Client: What is the target, and where does the binder sit?

Consultant: It is a long-chain fatty acid–CoA ligase from a Clostridiaceae bacterium, possibly just one domain. The site spans a helix and neighboring loops and strands, with several arginines among nonpolar and acidic residues.

Client: Here is the target sequence: MIITGRKKNVIVAKNGKNVFPEEIEFLLQQQPLIAEVVVSGVEGRDGDVLIQAEIFPDREAVDEDPELKGLPLTDERVKTKVEEQVREINRKLVAYKAVRSVVLRDEEFPKTTARKIKRQY

And the starting design, a 66-residue minibinder: GLRNLTKEEIVDLAWDGYDYIKDYIDELEEEEGEETEEQRQEREYLIAIVDALFDIANYYYNLLNA

Backbone model:
Amino acid sequence: MIITGRKKNVIVAKNGKNVFPEEIEFLLQQQPLIAEVVVSGVEGRDGDVLIQAEIFPDREAVDEDPELKGLPLTDERVKTKVEEQVREINRKLVAYKAVRSVVLRDEEFPKTTARKIKRQY
Amino acid sequence: GLRNLTKEEIVDLAWDGYDYIKDYIDELEEEEGEETEEQRQEREYLIAIVDALFDIANYYYNLLNA
Repeated sequence: MIITGRKKNVIVAKNGKNVFPEEIEFLLQQQPLIAEVVVSGVEGRDGDVLIQAEIFPDREAVDEDPELKGLPLTDERVKTKVEEQVREINRKLVAYKAVRSVVLRDEEFPKTTARKIKRQY
Repeated sequence: GLRNLTKEEIVDLAWDGYDYIKDYIDELEEEEGEETEEQRQEREYLIAIVDALFDIANYYYNLLNA
């Protein structure tokens, strides 16, 4: 068997421990408003690394919510409800793994030919 | 008199509080055995504070990066 490509994607938290985005993505993907998610480390203030979730919301779930129906997927009201679901997942994560930044997008993530979300390493 | 906090300082303080309280909650949840009703109520209250700190940090962070 030939192992193709390098699939390791790791964030080094401020305490020096490794955080694997796939663990967090797996939990987030179970939330009703989250259709697709990519978790990554981004630079915060003073060079700190923040864990960010870039989220493509679920159009059907958004439209089933009377407060959100018909809104653009990147509307601030959609973001507020998505952030509530992220906080629920954060309760299951130790503090250094917690998602601290949420960014919404209105398009699916680009995919590889194997239909996996395309990441840059 | 007291000085005003900058938006950046509010974000930093919110995340510092988040880290401290969340670490404490995680330690409580790692304890084996039965949680007393008083312990459960305290944990639930602390979770509410952690959630509020998340909201505060993100509100001001978004204002800085709008």

How should I read the effects of mutating the binder?

Consultant: All structures and outcomes here are model predictions, untested by experiment. Each mutant is compared with the baseline, the best design up to that point.

Client: What does D23F/N58W do?

Consultant: Predicted affinity decreases. In the baseline, D23 on binder helix 1 only grazes target A95, while N58 on helix 2 hydrogen-bonds to the backbone of target R100. The mutant has no reliable pose, so crowding by the larger rings is only a possibility.

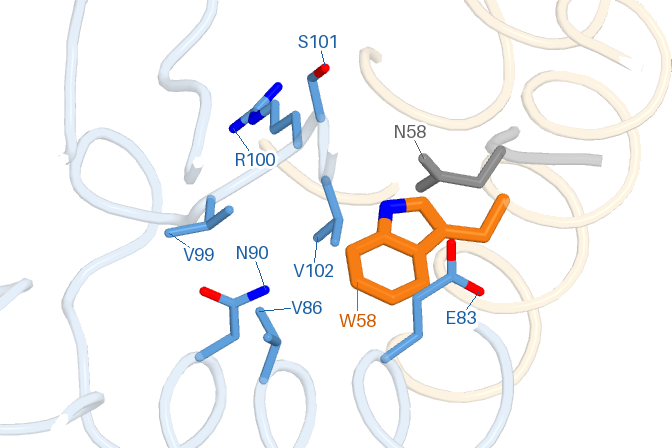
N58W near target E83, R100 and V102, with the old side chain gray, the new one orange and target residues blue. Throughout, dashed lines are the polar contacts of just the one model drawn; a bond that most other predictions lack is treated as absent in the text.

Client: And D23L/F54K?

Consultant: Predicted affinity decreases sharply, and the binder cannot be placed with confidence. Its F54, on helix 2, ordinarily rests against target E83 and R87. Replacing that ring with a positive charge beside an arginine plausibly costs more than altering the marginal D23.

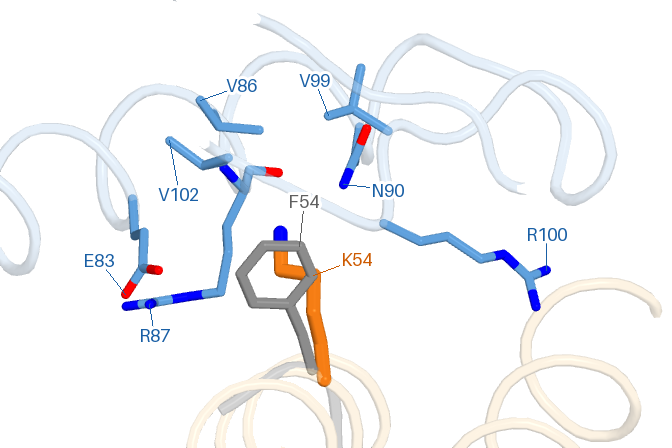
F54K overlaid on the baseline pose, near target E83, V86 and R87.

Client: What about I47A/D51S, both on helix 2?

Consultant: There is a decrease in predicted affinity. Binder I47 packs against target R91, which alanine hardly reaches. Serine keeps D51's contact with target R87 but loses its salt bridge to R91. Both mutations thus loosen the hold on one arginine, a likely cause.

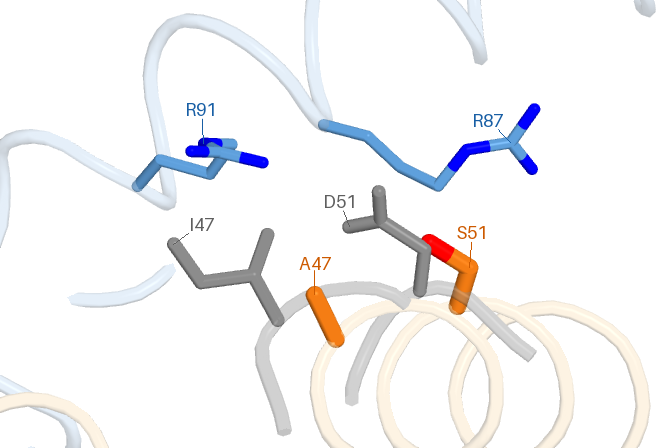
I47A/D51S with target R87 and R91.

Client: How does E8Q/K22Q fare?

Consultant: It brings a large decrease in predicted affinity. On helix 1, E8 lies against target R45, while K22 touches target A95 and hydrogen-bonds to the L93 backbone. Glutamine removes both charges, but with no dependable pose I cannot say which loss matters.

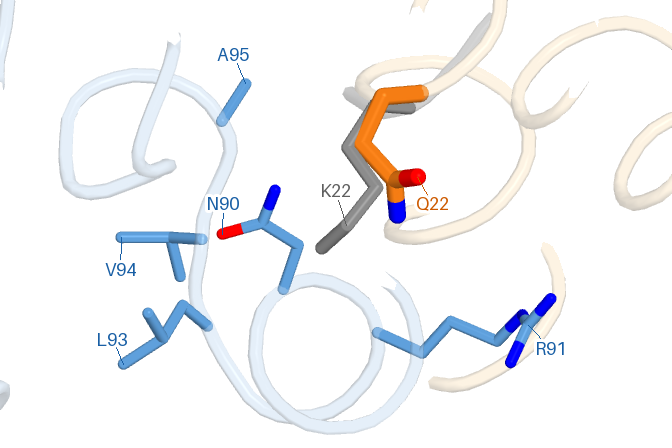
K22Q beside target R91, L93 and A95.

Client: What happens with E8D/Y18M/I47F?

Consultant: Predicted affinity decreases. The mutations shorten the acid beside target R45, remove the helix 1 ring lying on target A98, and add bulk at target R91. The new pose is uncertain, and any of them could be responsible.

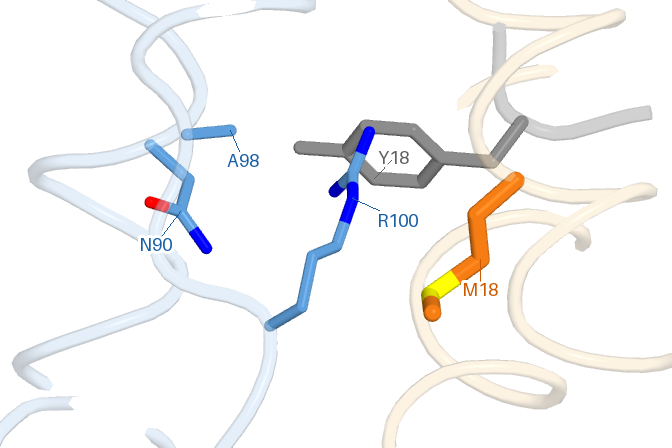
Y18M with target N90, A98 and R100.

Client: And E8S/Y18W?

Consultant: Predicted affinity decreases greatly, with no trustworthy pose. Serine offers target R45 less surface, and tryptophan may be too large for tyrosine's place against target A98, though the two effects cannot be separated.

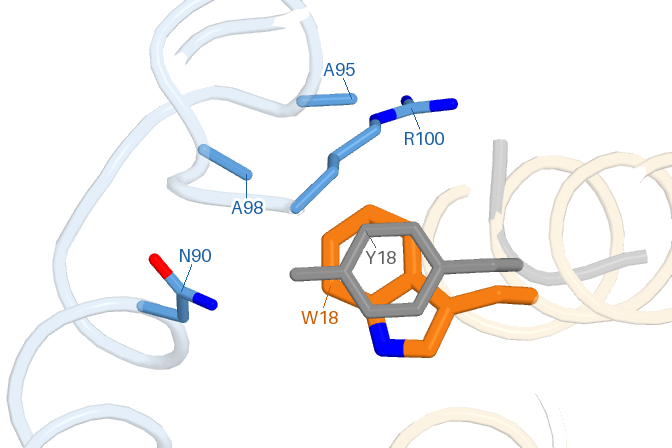
Y18W near target A95, A98 and R100.

Client: What comes of D12N/D19Q/D26Y?

Consultant: A steep decrease in predicted affinity. Along helix 1, D12 forms a salt bridge with target R45, D19 pairs with target K14 and R100, and D26 contacts target V94 and the A95 backbone. No clear pose emerges; removing these acids probably weakens the attraction to a basic surface.

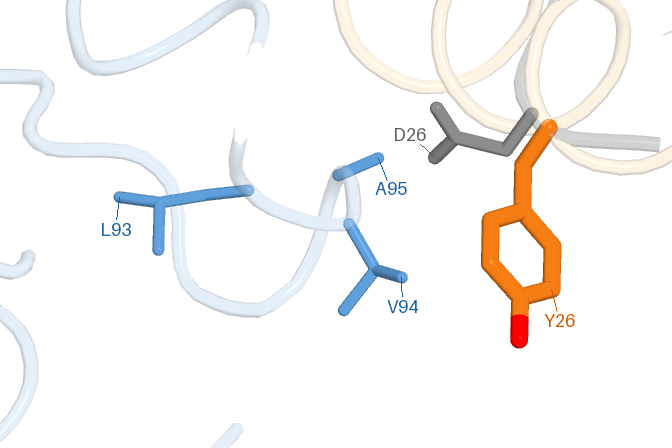
D26Y overlaid on the baseline pose, beside target L93, V94 and A95.

Client: How about D23E/E29Q/D51E?

Consultant: Predicted affinity is essentially unchanged, so the starting design remains the baseline. Binder positions 23 and 29 still only brush the target, and E51 keeps the salt bridge to target R91, suggesting that either acid serves. New contacts from binder Y18 to target R100 and binder K22 to the target N90 backbone bring no evident net gain.

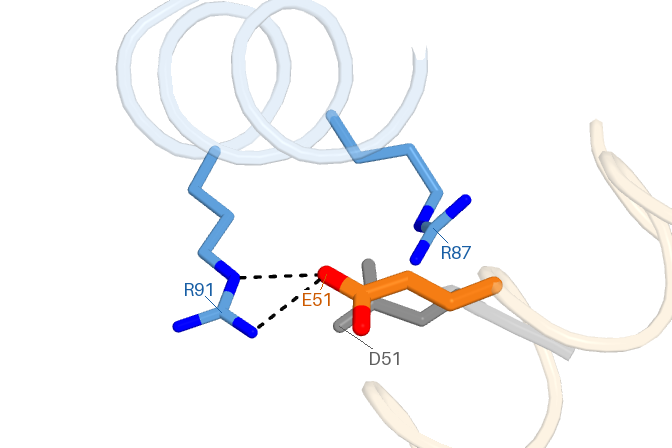
D51E with target R87 and R91.

Client: And D19Q/K22V/F54D?

Consultant: Here predicted affinity decreases markedly, and the placement is unresolved. Glutamine cannot form D19's salt bridges, valine cannot supply K22's side-chain hydrogen bond, and aspartate would replace F54's nonpolar packing with a negative charge near target E83.

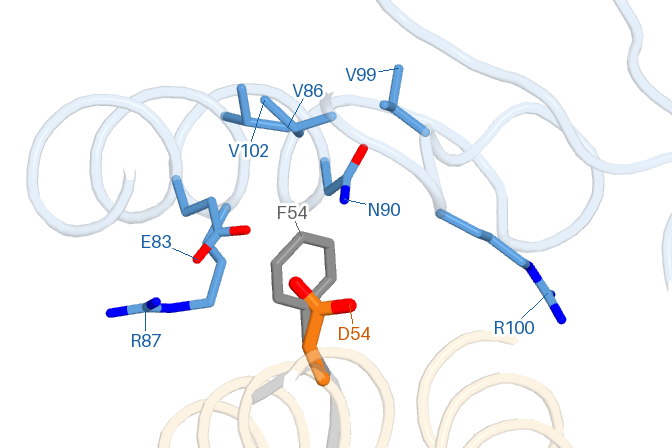
F54D overlaid on the baseline pose, near target E83, V86 and R87.

Client: What does E8A/D23N/L53N do?

Consultant: Predicted affinity increases, and this mutant becomes the baseline. Binder A8 still touches target R45, N23 still skims target A95, and position 53 has no steady target contact before or after. Binder N58 even loses its hydrogen bond to target R100. The contacts do not explain the gain.

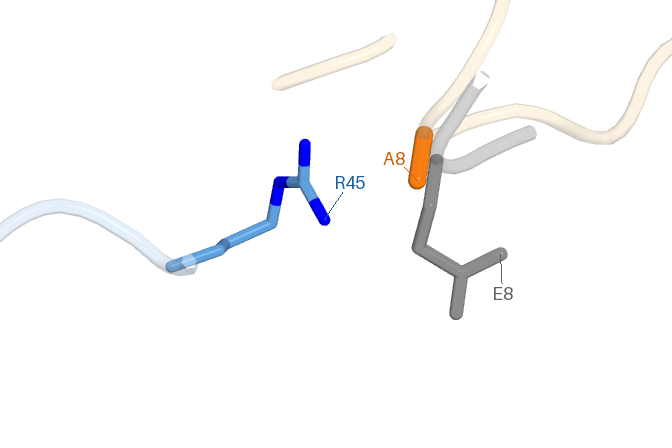
E8A beside target R45.

Client: From there, what about D12A/F54M/L64E?

Consultant: Predicted affinity decreases strongly, leaving no convincing pose. Alanine removes D12's salt bridge to target R45, although also its possible repulsion from target D46. Methionine may cover target E83, V86 and R87 less well than F54's flat ring. Binder L64 has no steady target contact to lose.

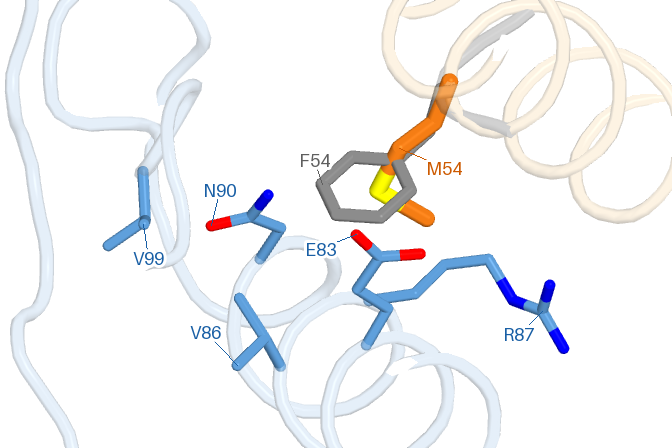
F54M overlaid on the baseline pose, with target E83, V86 and R87.

Client: And D19L/K22G/F54M?

Consultant: The decrease in predicted affinity is again large, and the pose uncertain. Besides the F54 ring, the binder gives up the acid paired with target R100 and the lysine bonded to the target L93 backbone. Glycine may also destabilize helix 1, so methionine cannot be singled out.

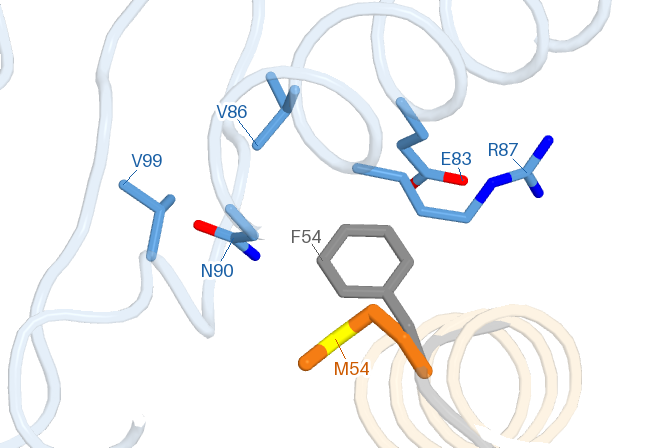
F54M superimposed on the baseline pose, near target V86, R87 and N90.

Client: How does Y18N/N58Q fare?

Consultant: Predicted affinity decreases substantially. Binder Y18 sits against target A98, whereas N58 now only grazes target E83 and R100 through V102. Losing the aromatic ring seems the likelier cause, but there is no reliable pose to check.

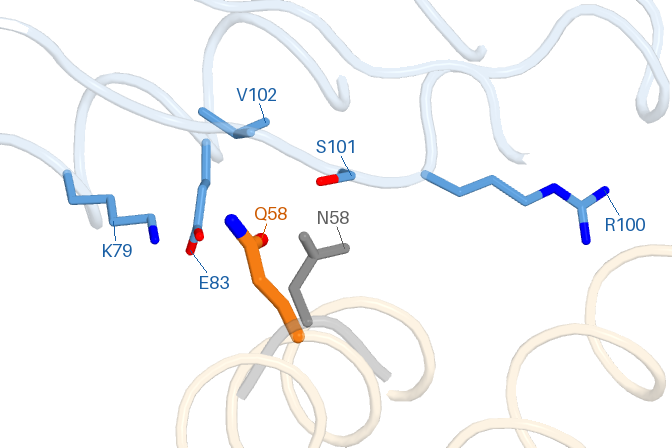
N58Q overlaid on the baseline pose, near target E83, R100, S101 and V102.

Client: What about I47L/F54H?

Consultant: Predicted affinity increases greatly, making this the baseline. Leucine maintains the packing against target R91. Histidine keeps contact with target R87 and trades E83 and V86 for packing and a hydrogen bond with N90. Elsewhere, binder Y18 reaches target A95, binder K22 bonds to the target R91 backbone, and binder Y61 bonds to target S101. The interface may seat better overall, though neither mutation alone can take the credit.

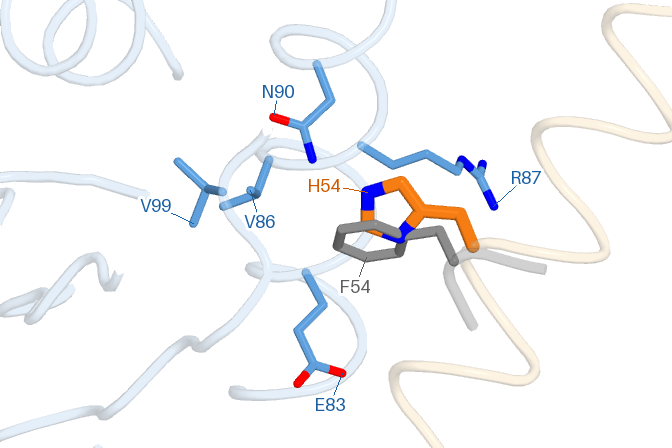
F54H with target E83, V86, R87 and N90.

Client: And K22Y/D51Q?

Consultant: That gives a large decrease in predicted affinity. Binder K22 hydrogen-bonds to the backbone of target R91 and L93, and binder D51 forms salt bridges with target R87 and R91. The mutant has no settled pose; presumably a bulky ring and a neutral amide cannot replace those charged groups.

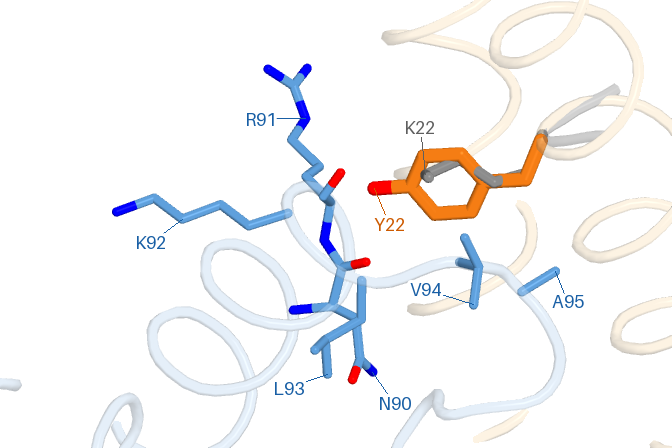
K22Y overlaid on the baseline pose, near target R91, L93 and A95.

Client: What happens with H54F/N58M?

Consultant: Predicted affinity increases, and both mutations enter the baseline. Phenylalanine gives up the hydrogen bond to target N90 and again covers E83, V86 and R87. Where binder N58 leans only on target E83, methionine also reaches R100, S101 and V102. That broader packing plausibly helps, although it is not separated from the ring change.

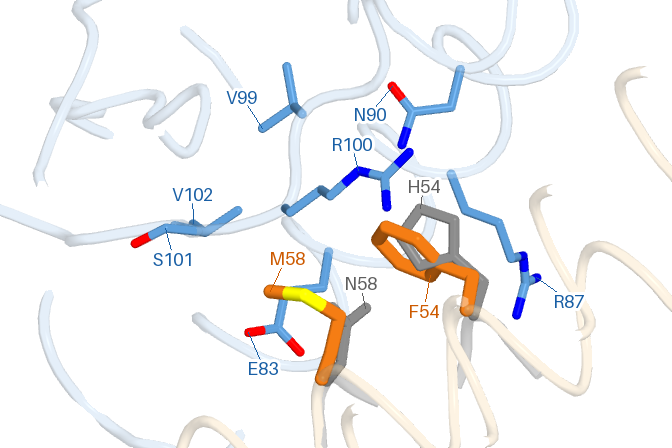
H54F/N58M among target E83, R87, N90, R100 and V102.

Client: How about K22S/D26V/M58K?

Consultant: Predicted affinity decreases sharply. The binder adopts a different pose, with S22 against target K8 and F20, V26 against target K8 and V10, and K58 against target F26. Losing K22's backbone bond and putting a positive charge near target R100 may disfavor the original arrangement.

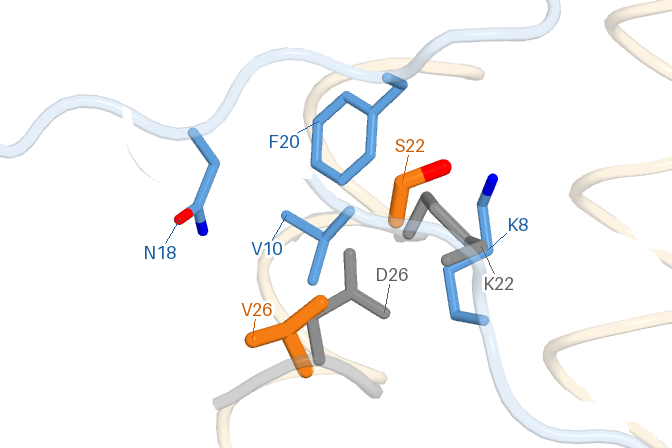
K22S/D26V near target K8, V10 and F20, with the old binder overlaid on the new pose.

Client: And W15E/E44D/Y61N?

Consultant: Predicted affinity decreases by a wide margin. On helix 1, W15 lies against target R100, which glutamate scarcely touches. On helix 2, shortening E44 loses its salt bridge to target R91, and N61 bonds to target R45 in place of tyrosine's contacts with L50 and S101. Binder L47 and M58 also lose some packing, and new contacts from binder Y18 and D26 apparently do not compensate.

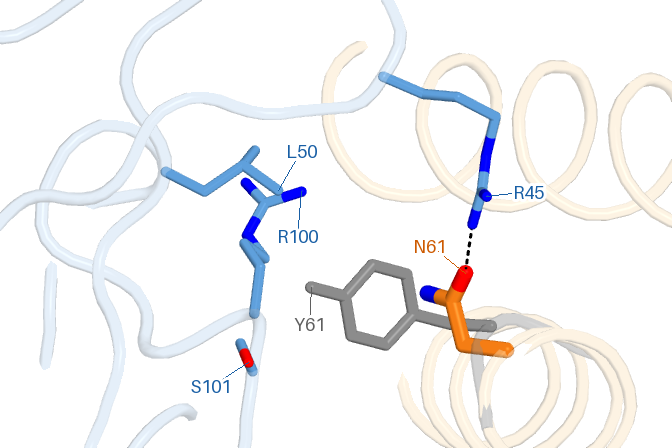
Y61N with target R45, L50, R100 and S101.

Client: Which design comes out best overall?

Consultant: The one carrying E8A/D23N/I47L/L53N/N58M, with F54 restored. Its predicted affinity is far above the start's, and its interface is modelled with confidence. Its sequence is: GLRNLTKAEIVDLAWDGYDYIKNYIDELEEEEGEETEEQRQEREYLLAIVDANFDIAMYYYNLLNA

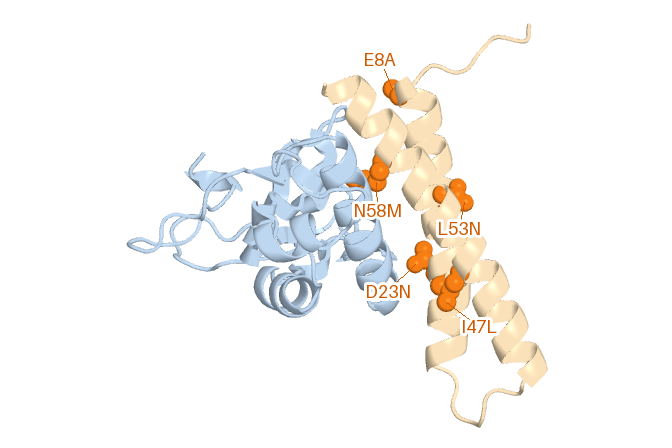
The final complex, with the target pale blue, the binder pale orange and side chains that differ from the start as orange spheres.

Client: So what does this target want from a binder?

Consultant: The predictions favor acids facing the target's arginines: binder D19 at R100, E44 at R91, D55 at R87, and D51 between R87 and R91, with glutamate apparently tolerated at 51. They also favor lysine at binder position 22, donating a hydrogen bond to the target L93 backbone.

Around those charges, they favor broad packing: binder W15 on target R100, Y18 on target A95 and A98, L47 on target R91, M58 across target E83 and R100 through V102, and Y61 on target L50 and S101. Binder position 54 suits a ring, either phenylalanine or histidine, while positions 8 and 23 need no acid.

Mutants that neutralize the salt-bridging acids, replace K22 or Y18, or remove the ring at 54 all have lower predicted affinity. Each carries several mutations, so the cost at any one position is an inference, but those are the changes the predictions suggest avoiding.